# Editing an antibody Fv against a Copia-like domain from Malus

The target was a retrotransposon Copia-like N-terminal domain-containing protein from Malus, possibly just one domain of it.

Target sequence: MASSSSSAAPSVTNFLTIKLDRNNYPLWRAQFLPLLRSRNLLSYVTGETQCSSAFLLDDNGKFTDKVNPLNNEWIQTDQMILSWITSSLTPKVLATIVNKIDSASAWSSNLN

Starting Fv sequences: VH: QVQLVQSGAELKKPGASVKLSCKASGYRFIFSTFSWVKQATGQGLEWIGEIVPFFGFIYYNEKFKGRATLTADKSTSTAYMELRSLRSEDSAVYFCARSNAFEPEPIWGTGTTVTVSS VL: DIQMTQSPSSLSASVGDRVTITCKASDHINGLLAWYQQKPGQAPRLLISGDFILATGVPSRFSGSGTGKDYTLTISSLQPEDFATYYCQQENYYPWTFGGGTKVEIK

A model of the two together, with the target as the first chain:
């Protein structure tokens, strides 16, 4: 069951207390390791969990018209991780990458 | 499998420049830090610098600042290190290493040998 | 810059010996020190990351310890495959400086 203290359970913001600037990058990245481990998400950032195809394949390896639910789950997980990253940035750093976040989402979905 | 492929060996004259590449495959570029390390023949390891391409952070060892330039190309998942005004002391193997921003254990390239001779 | 003074510069030891290598930092580095092993013609291999965590696939005979400025790599029982050069690297302040290295030769 969910813990009876789920209202007291750590939120993502309890793991992301360091807001990124140029001077604290190593500490900022280090705060994510416990968060990713606690949610079994390390494989998404290491690349071991790759984006599945948007449509299911038949036995001959051809795409069907059937949506692959694993692709949607991958995208949702990827976007959640990106939201944690963006929520842990100072406004100054966020402003410098806002166009890259859009591009990163696109390349995550269409990785060559 | 995650792989780092470094560019081939370089033979240069003093005063020239060299641009080394380090291509990562099978990996998410957004979460990468690329580090560059020098090792002259029979010598120890010397950290040159690192680039965090997603945020545009670049950090240099002061000994190389002004001569070294780190860049990255997101579209090709390639990190670059350019070293200008080459001297004989720059003859070395140059390693790149890629680490995940959230898991610090690096993957190393096999190195690129640069030879500077008059 | 934080200077890393590594000692000894070389040592010879027999299989089964306990080997100790030290690094002294010129300023406090708060346990943010890595140890690398390098064999001739190869890239460095991470042995121990900050807070003395063994890297993936590293045998338990390797351990790290230290506080403040003084850090030690210990190989509890030297094996033939441990012939290599070992480097410390501090990761507390940029630039991430390496020690000068310790060459371990097996008798």
């Amino acid at each position: 069951m969910a813990s009876s203290s789920s209202s007291a359970a750590p939120s993502v913001t309890n793991f992301l207390t360091i807001k990124l600037d140029r001077n604290n990058y190593p500490l900022w990245r280090a705060q994510f390791l416990p968060l990713l481990r606690s949610r079994n998400l390390l494989s998404y950032v290491t690349g071991e969990t790759q984006c599945s195809s948007a449509f299911l394949l038949d036995d001959n390896g051809k795409f069907t018209d059937k949506v692959n639910p694993l692709n949607n789950e991958w995208i949702q997980t990827d976007q959640m991780i990106l939201s944690w990253i963006t929520s842990s940035l100072t406004p100054k750093v966020l402003a410098t990458i806002v166009n890259k976040i859009d591009s990163a989402s696109a390349w995550s979905s269409n990785l060559n | 499998q995650v792989q780092l492929v470094q560019s081939g060996a370089e033979l240069k004259k003093p005063g020239a420049s060299v641009k080394l590449s380090c291509k990562a495959s099978g990996y998410r570029f957004i979460f990468s830090t690329f580090s560059w390390v020098k090792q002259a023949t029979g010598q120890g390891l010397e950290w040159i610098g690192e680039i965090v391409p997603f945020f545009g952070f670049i950090y240099y060892n002061e000994k190389f600042k002004g001569r070294a330039t780190l860049t990255a190309d997101k579209s090709t998942s390639t990190a670059y290190m350019e070293l200008r005004s080459l001297r004989s002391e720059d003859s070395a193997v140059y390693f790149c290493a890629r680490s995940n921003a959230f898991e610090p254990e690096p993957i190393w390239g096999t190195g690129t040998t640069v030879t500077v001779s008059s | 810059d934080i200077q890393m003074t590594q000692s000894p510069s070389s040592l010879s030891a027999s299989v089964g010996d306990r080997v100790t290598i030290t690094c002294k930092a010129s300023d406090h580095i708060n346990g943010l020190l890595a140890w690398y092993q390098q064999k001739p013609g190869q890239a460095p291999r991470l042995l121990i990351s900050g807070d003395f965590i063994l890297a993936t696939g590293v045998p338990s005979r390797f351990s790290g310890s230290g506080t403040g400025k003084d850090y030690t790599l210990t190989i509890s029982s030297l094996q033939p495959e441990d012939f290599a050069t070992y480097y410390c690297q501090q990761e507390n302040y940029y630039p991430w400086t390496f020690g000068g290295g310790t060459k371990v030769e097996i008798k």

The site was mostly helical. Its hydrophobic residues included Tyr25, Trp28, Phe32, Leu36, Val45, Ile85 and Ile97, with a loop around Arg22 and charges at Arg37, Asp78 and Lys100.

All structures and binding outcomes here were computed, not measured. Numbering ran sequentially along each chain, without an antibody numbering scheme. Each variant was built on the reference, the best design up to that point, and compared with it.

## The heavy-chain loops and the hydrophobic face

The first variant combined heavy-chain p.Gly56Pro, p.Tyr59Phe, p.Ala101Ser and p.Phe102Trp, and scored far below the reference. Heavy-chain Phe102 had nestled among target Trp28, Phe32, Leu36, Val45 and Ile85, while Tyr59 hydrogen-bonded to the target's Arg22 backbone. Tryptophan may have been too bulky, and phenylalanine lacked the hydroxyl for that bond, but no reliable pose emerged to check either idea.

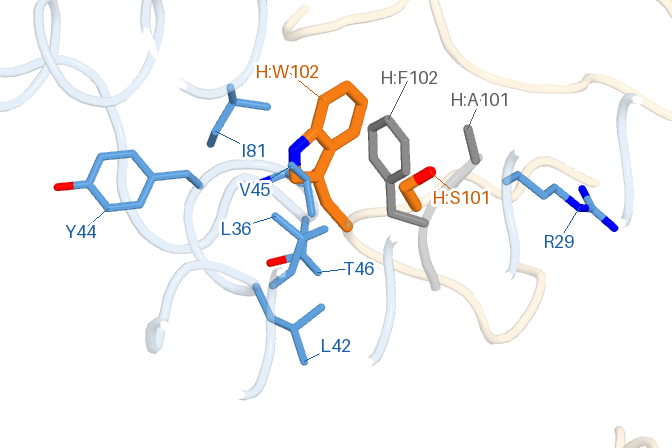
Heavy-chain p.Phe102Trp and p.Ala101Ser laid onto the earlier pose near target Leu36 and Val45, with old side chains gray, new ones orange and target residues blue. These views use one predicted model apiece and draw its polar contacts as dashes; the description keeps to bonds found in a majority of the models.

Heavy-chain p.Tyr27Phe, p.Val52Asp and p.Phe55Gly with light-chain p.Tyr94Gln also scored far lower. Heavy-chain Phe55 had filled a patch formed by target Leu20, Tyr25, Trp28, Leu89, Val93 and Ile97. Glycine offered nothing to fill it, and aspartate replaced a valine that had rested on target Tyr25 with a charge. The variant could not be placed with confidence.

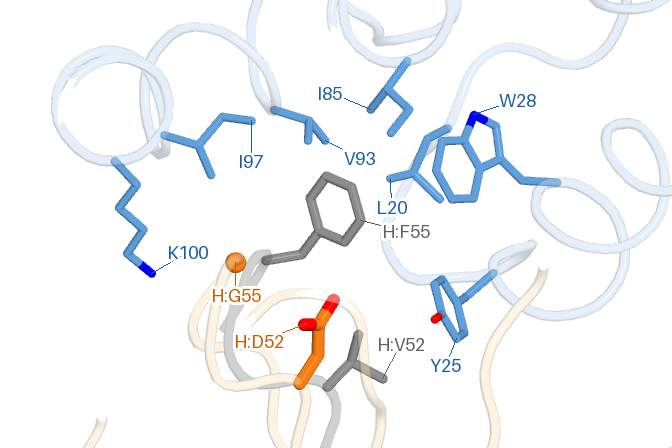
Heavy-chain p.Phe55Gly and p.Val52Asp laid onto the earlier pose near target Tyr25, Trp28 and Ile97.

With heavy-chain p.Arg28His, p.Phe57Asp, p.Tyr59Glu and p.Ala101Leu, the design fell far below the reference. Heavy-chain Phe57 had lain along target Leu20, Asp21, Arg22 and Tyr25. Trading it and Tyr59 for acids plausibly sacrificed useful aromatic surface, though the resulting pose was too uncertain to tell.

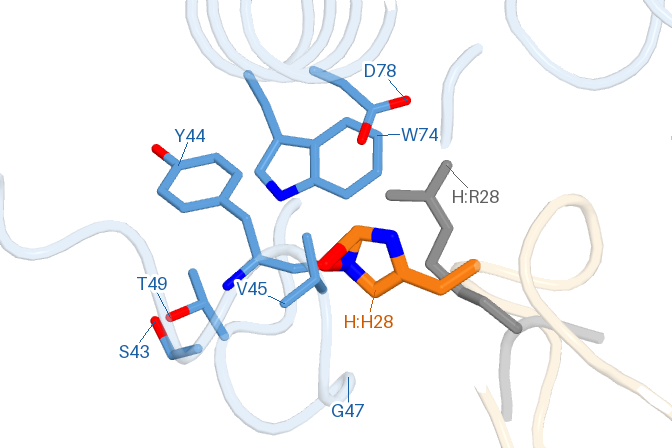
Heavy-chain p.Arg28His near target Tyr44, Trp74 and Asp78.

## CDR-H1 and its CDR-H2 neighbors

Heavy-chain p.Arg28Ile, on its own, scored below the reference. The arginine had formed a salt bridge with target Asp78, hydrogen-bonded to the Tyr44 backbone and leaned on Trp74. Isoleucine's side chain could make neither polar interaction, which suggested that charge and reach mattered here. No dependable pose was obtained.

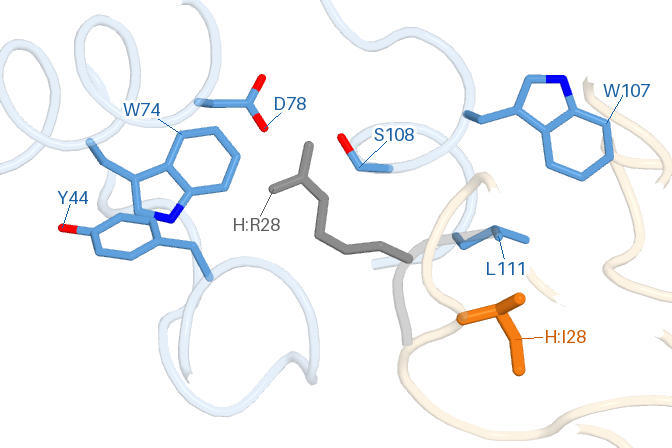
Heavy-chain p.Arg28Ile near target Tyr44, Trp74 and Asp78.

Heavy-chain p.Arg28Tyr, p.Gly56Tyr, p.Phe57Leu and p.Asn100Lys together scored lower as well. The partner for target Asp78 was gone again, as was the asparagine that had hydrogen-bonded to the target's Val45 backbone. With the binding geometry unresolved, neither loss could be singled out.

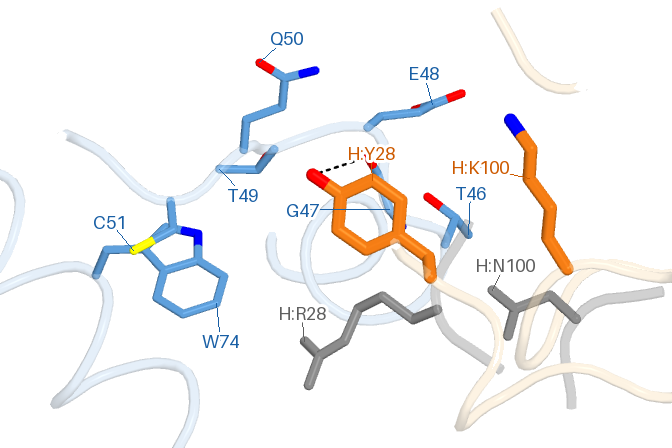
Heavy-chain p.Arg28Tyr and p.Asn100Lys near target Thr46, Gly47 and Trp74.

The variant carrying heavy-chain p.Ile30Thr, p.Phe55Leu, p.Phe57Asn and p.Ile58Thr scored far beneath the reference. It lost both rings beside target Leu20 and Tyr25, plus the isoleucine that had touched target Trp107. Smaller or more polar groups probably covered these surfaces poorly, but the model settled on no clear pose.

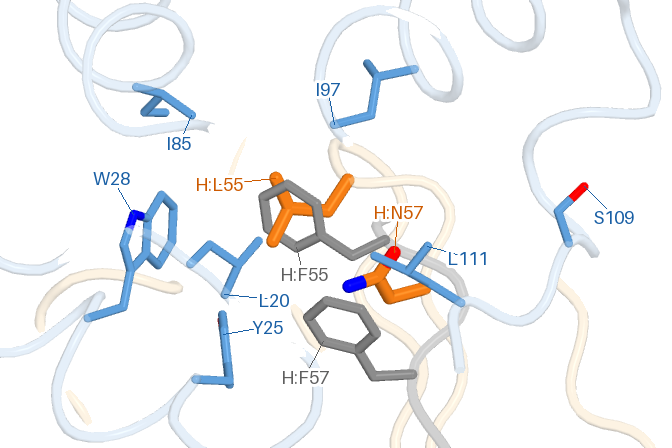
Heavy-chain p.Phe55Leu and p.Phe57Asn near target Leu20, Tyr25 and Trp28.

## CDR-H2 and CDR-H3

Heavy-chain p.Phe54Leu alone scored above the reference and was carried forward. The phenylalanine had pressed against target Ile97 and Lys100, whereas leucine kept only the backbone hydrogen bond to Lys100. The ring was evidently dispensable, but the contacts did not explain the gain.

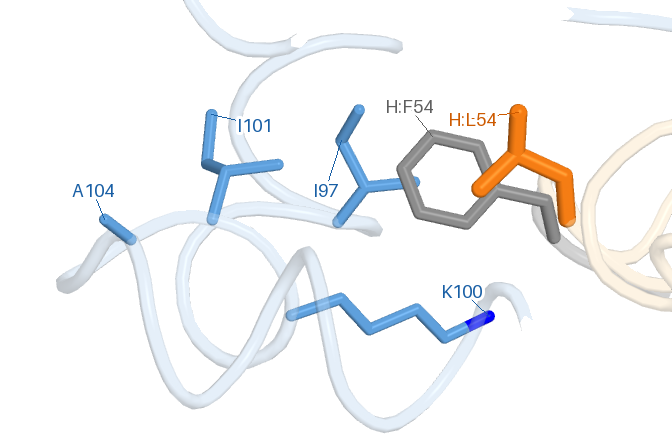
Heavy-chain p.Phe54Leu beside target Ile97 and Lys100.

Heavy-chain p.Phe102Leu, also a lone edit, scored below the new reference. Leucine still reached target Trp28, Phe32, Leu36 and Val45 but lost Arg29 and Ile85. Elsewhere, heavy-chain Arg28 let go of target Leu111, and heavy-chain Phe55 of target Val93. In this setting, the smaller side chain seemed to fill the pocket less completely.

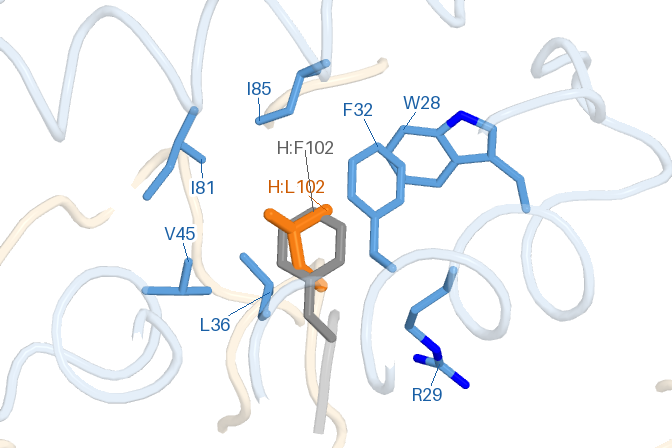
Heavy-chain p.Phe102Leu among target Trp28, Phe32, Leu36 and Ile85.

Combining heavy-chain p.Pro53Trp, p.Leu54Lys, p.Phe57Tyr and p.Phe102Tyr put the design far below the reference, without a credible pose. Heavy-chain positions 53 and 54 had both made backbone hydrogen bonds to target Lys100, so a lysine there risked repulsion. Tyrosine at 102 may also have brought a hydroxyl into a greasy pocket.

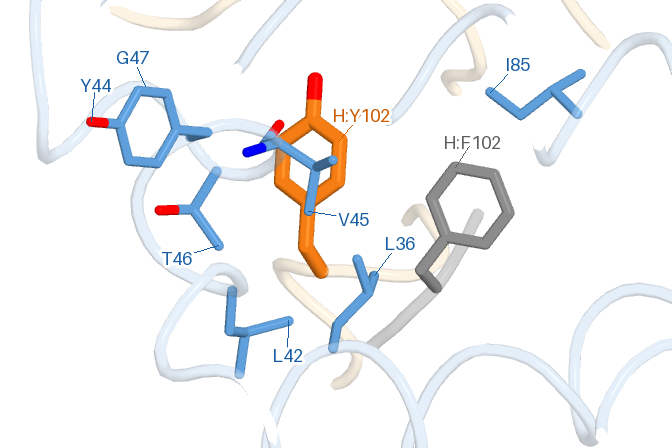
Heavy-chain p.Phe102Tyr laid onto the earlier pose near target Leu36, Val45 and Ile85.

Heavy-chain p.Leu54Ile, p.Phe55Ile, p.Phe57Leu and p.Ile58Leu scored far lower. Every replacement was hydrophobic, yet the predicted placement became unreliable. The flat rings at 55 and 57 had both met target Leu20, Tyr25 and Val93, so shape may have counted as much as hydrophobicity.

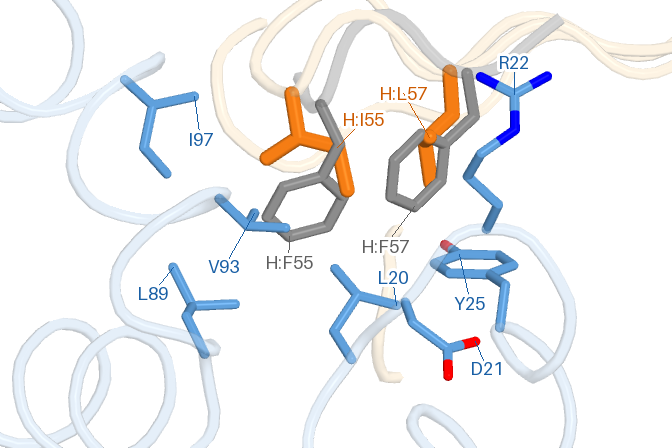
Heavy-chain p.Phe55Ile and p.Phe57Leu near target Leu20, Tyr25 and Val93.

## The Arg37 edge and the Tyr25 surface

Heavy-chain p.Thr33Val and p.Glu103Asp with light-chain p.Ile53Arg and p.Trp96Phe scored above the reference, and all were kept. The shorter heavy-chain Asp103 retained target Leu42, added Leu33 and formed a salt bridge with Arg37. Light-chain Arg53 newly lay against target Arg37 despite their like charges, which the aspartate may have offset. Heavy-chain Val33 still only grazed target Tyr25, and light-chain Phe96 stayed on target Pro26.

Heavy-chain Ala101 also gained a backbone hydrogen bond to target Tyr25, and heavy-chain Pro104 met target Arg29, while heavy-chain Arg28 shed some packing. No individual edit could be credited.

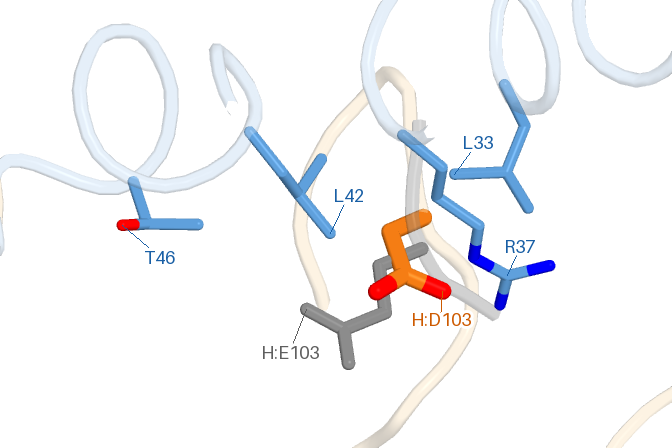
Heavy-chain p.Glu103Asp beside target Leu33, Arg37 and Leu42.

Heavy-chain p.Tyr27Arg, p.Phe55Leu and p.Phe57Tyr with light-chain p.Phe96Tyr scored far below that reference. The ring in the target's Leu20 to Ile97 patch was removed, and hydroxyls were added to rings that had contacted target Tyr25 and Pro26. An uncertain pose left their separate effects unknown.

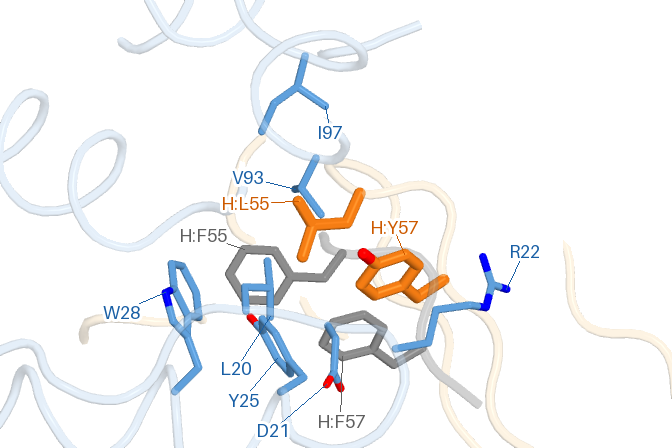
Heavy-chain p.Phe55Leu and p.Phe57Tyr near target Leu20, Tyr25 and Val93.

For heavy-chain p.Glu50Gln, p.Phe55Thr, p.Ala101Gly and p.Phe102Leu, the score was again far lower, and no trustworthy pose emerged. The phenylalanines that had both contacted target Trp28 shrank at once. Glycine might also have loosened the backbone that hydrogen-bonded to target Tyr25.

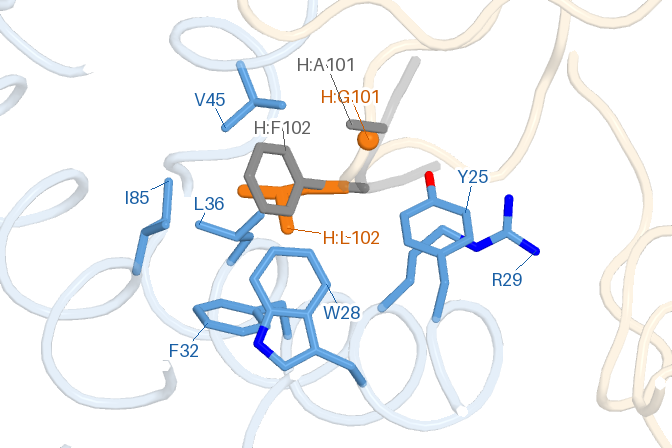
Heavy-chain p.Phe102Leu and p.Ala101Gly near target Tyr25, Trp28 and Phe32.

Heavy-chain p.Tyr27Lys, p.Glu50Phe, p.Pro53Tyr and p.Phe55Ile landed far beneath the reference. New rings went where the old residues had merely brushed target Tyr25 or bonded to Lys100 through the backbone, while the well-packed ring at 55 was lost. That looked a poor exchange, though the pose was too doubtful to confirm it.

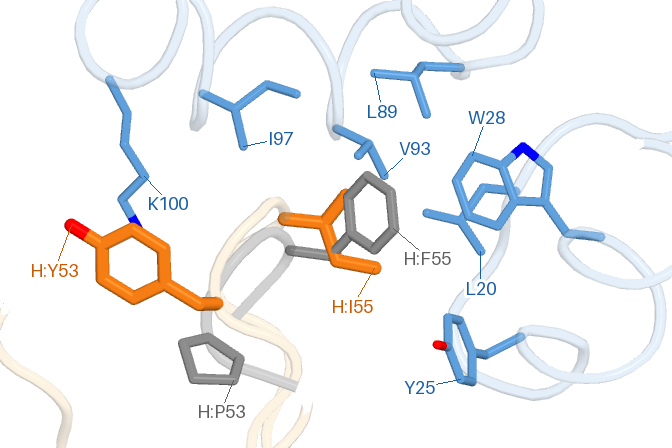
Heavy-chain p.Phe55Ile and p.Pro53Tyr near target Tyr25, Ile97 and Lys100.

## CDR-H1 and the light-chain rim

Heavy-chain p.Phe31Gln, p.Ile58Val and p.Tyr59Asn with light-chain p.Arg53Glu scored far below the reference. Heavy-chain Phe31 had rested on target Trp107, and Tyr59 had bonded to the target's Arg22 backbone while covering Arg22 and Tyr25. Glutamate should in principle have suited target Arg37, but any benefit was hidden in a variant with no convincing pose.

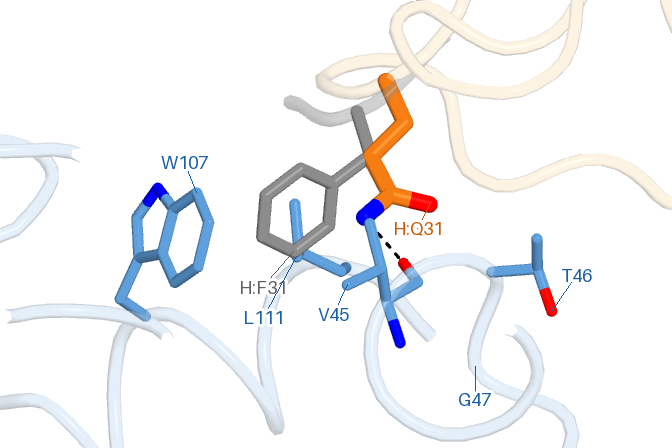
Heavy-chain p.Phe31Gln near target Val45 and Trp107.

Heavy-chain p.Phe31Leu, p.Pro53Leu and p.Phe102Leu with light-chain p.Glu91Tyr scored above the reference and replaced it. Heavy-chain Leu31 gave up target Trp107 and only skimmed Val45, but heavy-chain Arg28 took up Trp107, and heavy-chain Tyr27 settled onto target Val45 and Gly47. Heavy-chain Leu53 kept the backbone bond to target Lys100, and light-chain Tyr91 remained marginal near target Pro26 and Arg29.

This time heavy-chain Leu102 held all the phenylalanine's contacts, including target Ile85. Since that edit had scored lower alone, its fit apparently depended on the surrounding residues.

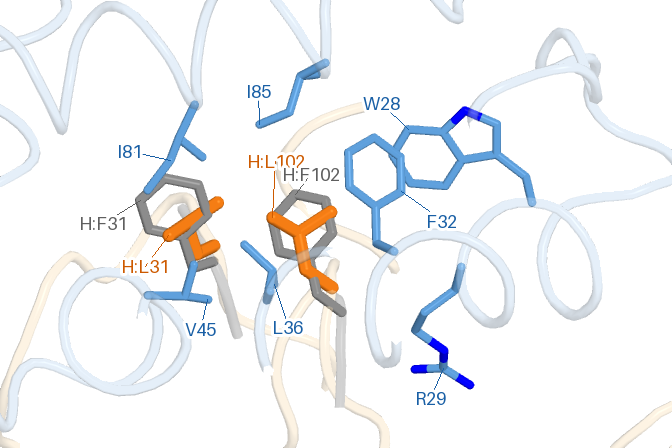
Heavy-chain p.Phe102Leu and p.Phe31Leu near target Trp28, Val45 and Ile85.

Heavy-chain p.Tyr27Phe, p.Phe55Leu and p.Asn100Gly with light-chain p.Arg53Ala scored far lower. Heavy-chain Leu55 held only target Leu20 and Tyr25, losing Trp28, Leu89, Val93 and Ile97. Heavy-chain Phe27 lost the tyrosine's packing and its hydrogen bond to the target's Tyr44 backbone, and Gly100 lost the bond to target Val45. Light-chain Ala53 made no lasting contact. Some new packing elsewhere apparently failed to compensate.

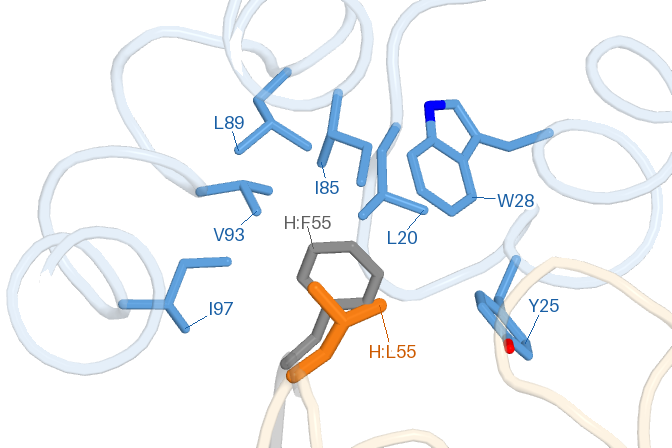
Heavy-chain p.Phe55Leu near target Leu20, Tyr25, Trp28 and Ile97.

Heavy-chain p.Arg28Val, p.Ile30Ser and p.Leu31Tyr with light-chain p.Arg53Ser scored below the reference. Heavy-chain Val28 kept target Trp107 but lost the Asp78 salt bridge, while Ser30 and Tyr31 made no stable contact and Tyr27 lost packing. Light-chain Ser53 hydrogen-bonded to target Arg37, and light-chain Asp51 gained a salt bridge to it, seemingly too little to outweigh the CDR-H1 losses.

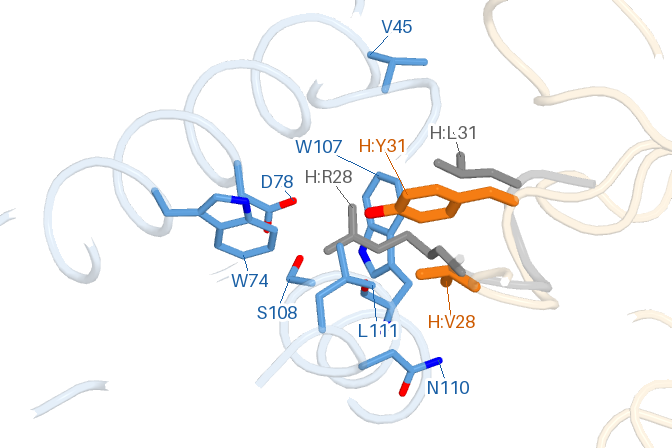
Heavy-chain p.Arg28Val and p.Leu31Tyr near target Asp78, Trp107 and Leu111.

## The whole interface

The best design carried heavy-chain p.Phe31Leu, p.Thr33Val, p.Pro53Leu, p.Phe54Leu, p.Phe102Leu and p.Glu103Asp, with light-chain p.Ile53Arg, p.Glu91Tyr and p.Trp96Phe. It scored far above the start, though its predicted interface was only moderately confident.

Final Fv sequences: VH: QVQLVQSGAELKKPGASVKLSCKASGYRFILSVFSWVKQATGQGLEWIGEIVLLFGFIYYNEKFKGRATLTADKSTSTAYMELRSLRSEDSAVYFCARSNALDPEPIWGTGTTVTVSS VL: DIQMTQSPSSLSASVGDRVTITCKASDHINGLLAWYQQKPGQAPRLLISGDFRLATGVPSRFSGSGTGKDYTLTISSLQPEDFATYYCQQYNYYPFTFGGGTKVEIK

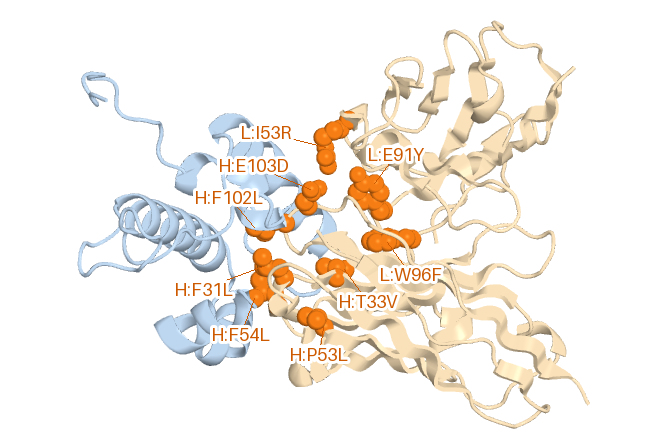
The whole final complex, with the target pale blue, the binder pale orange and side chains differing from the start as orange spheres.

The predictions favored a hydrophobic center supplied by the heavy chain. Phe55 covered the target patch around Tyr25, Trp28 and Ile97, with Phe57 alongside. Every variant replacing either scored lower, though always with other edits present. The target's Phe32, Leu36 and Ile85 pocket took phenylalanine at heavy-chain 102, or leucine in the right surroundings. At heavy-chain 54, leucine was preferred to phenylalanine.

Around that center, the models favored heavy-chain Arg28 opposite target Asp78, and hydrogen bonds from heavy-chain Tyr27, Tyr59 and Asn100 to the target backbone. Heavy-chain Asp103 lay against target Leu33 and Leu42, although its Arg37 salt bridge did not persist in the final model. Light-chain aromatics at 94 and 96 covered target Pro26.

The predictions argued against shrinking the rings at heavy-chain 55 and 57, putting charged or polar groups into the hydrophobic center, and removing the positive charge that faced target Asp78.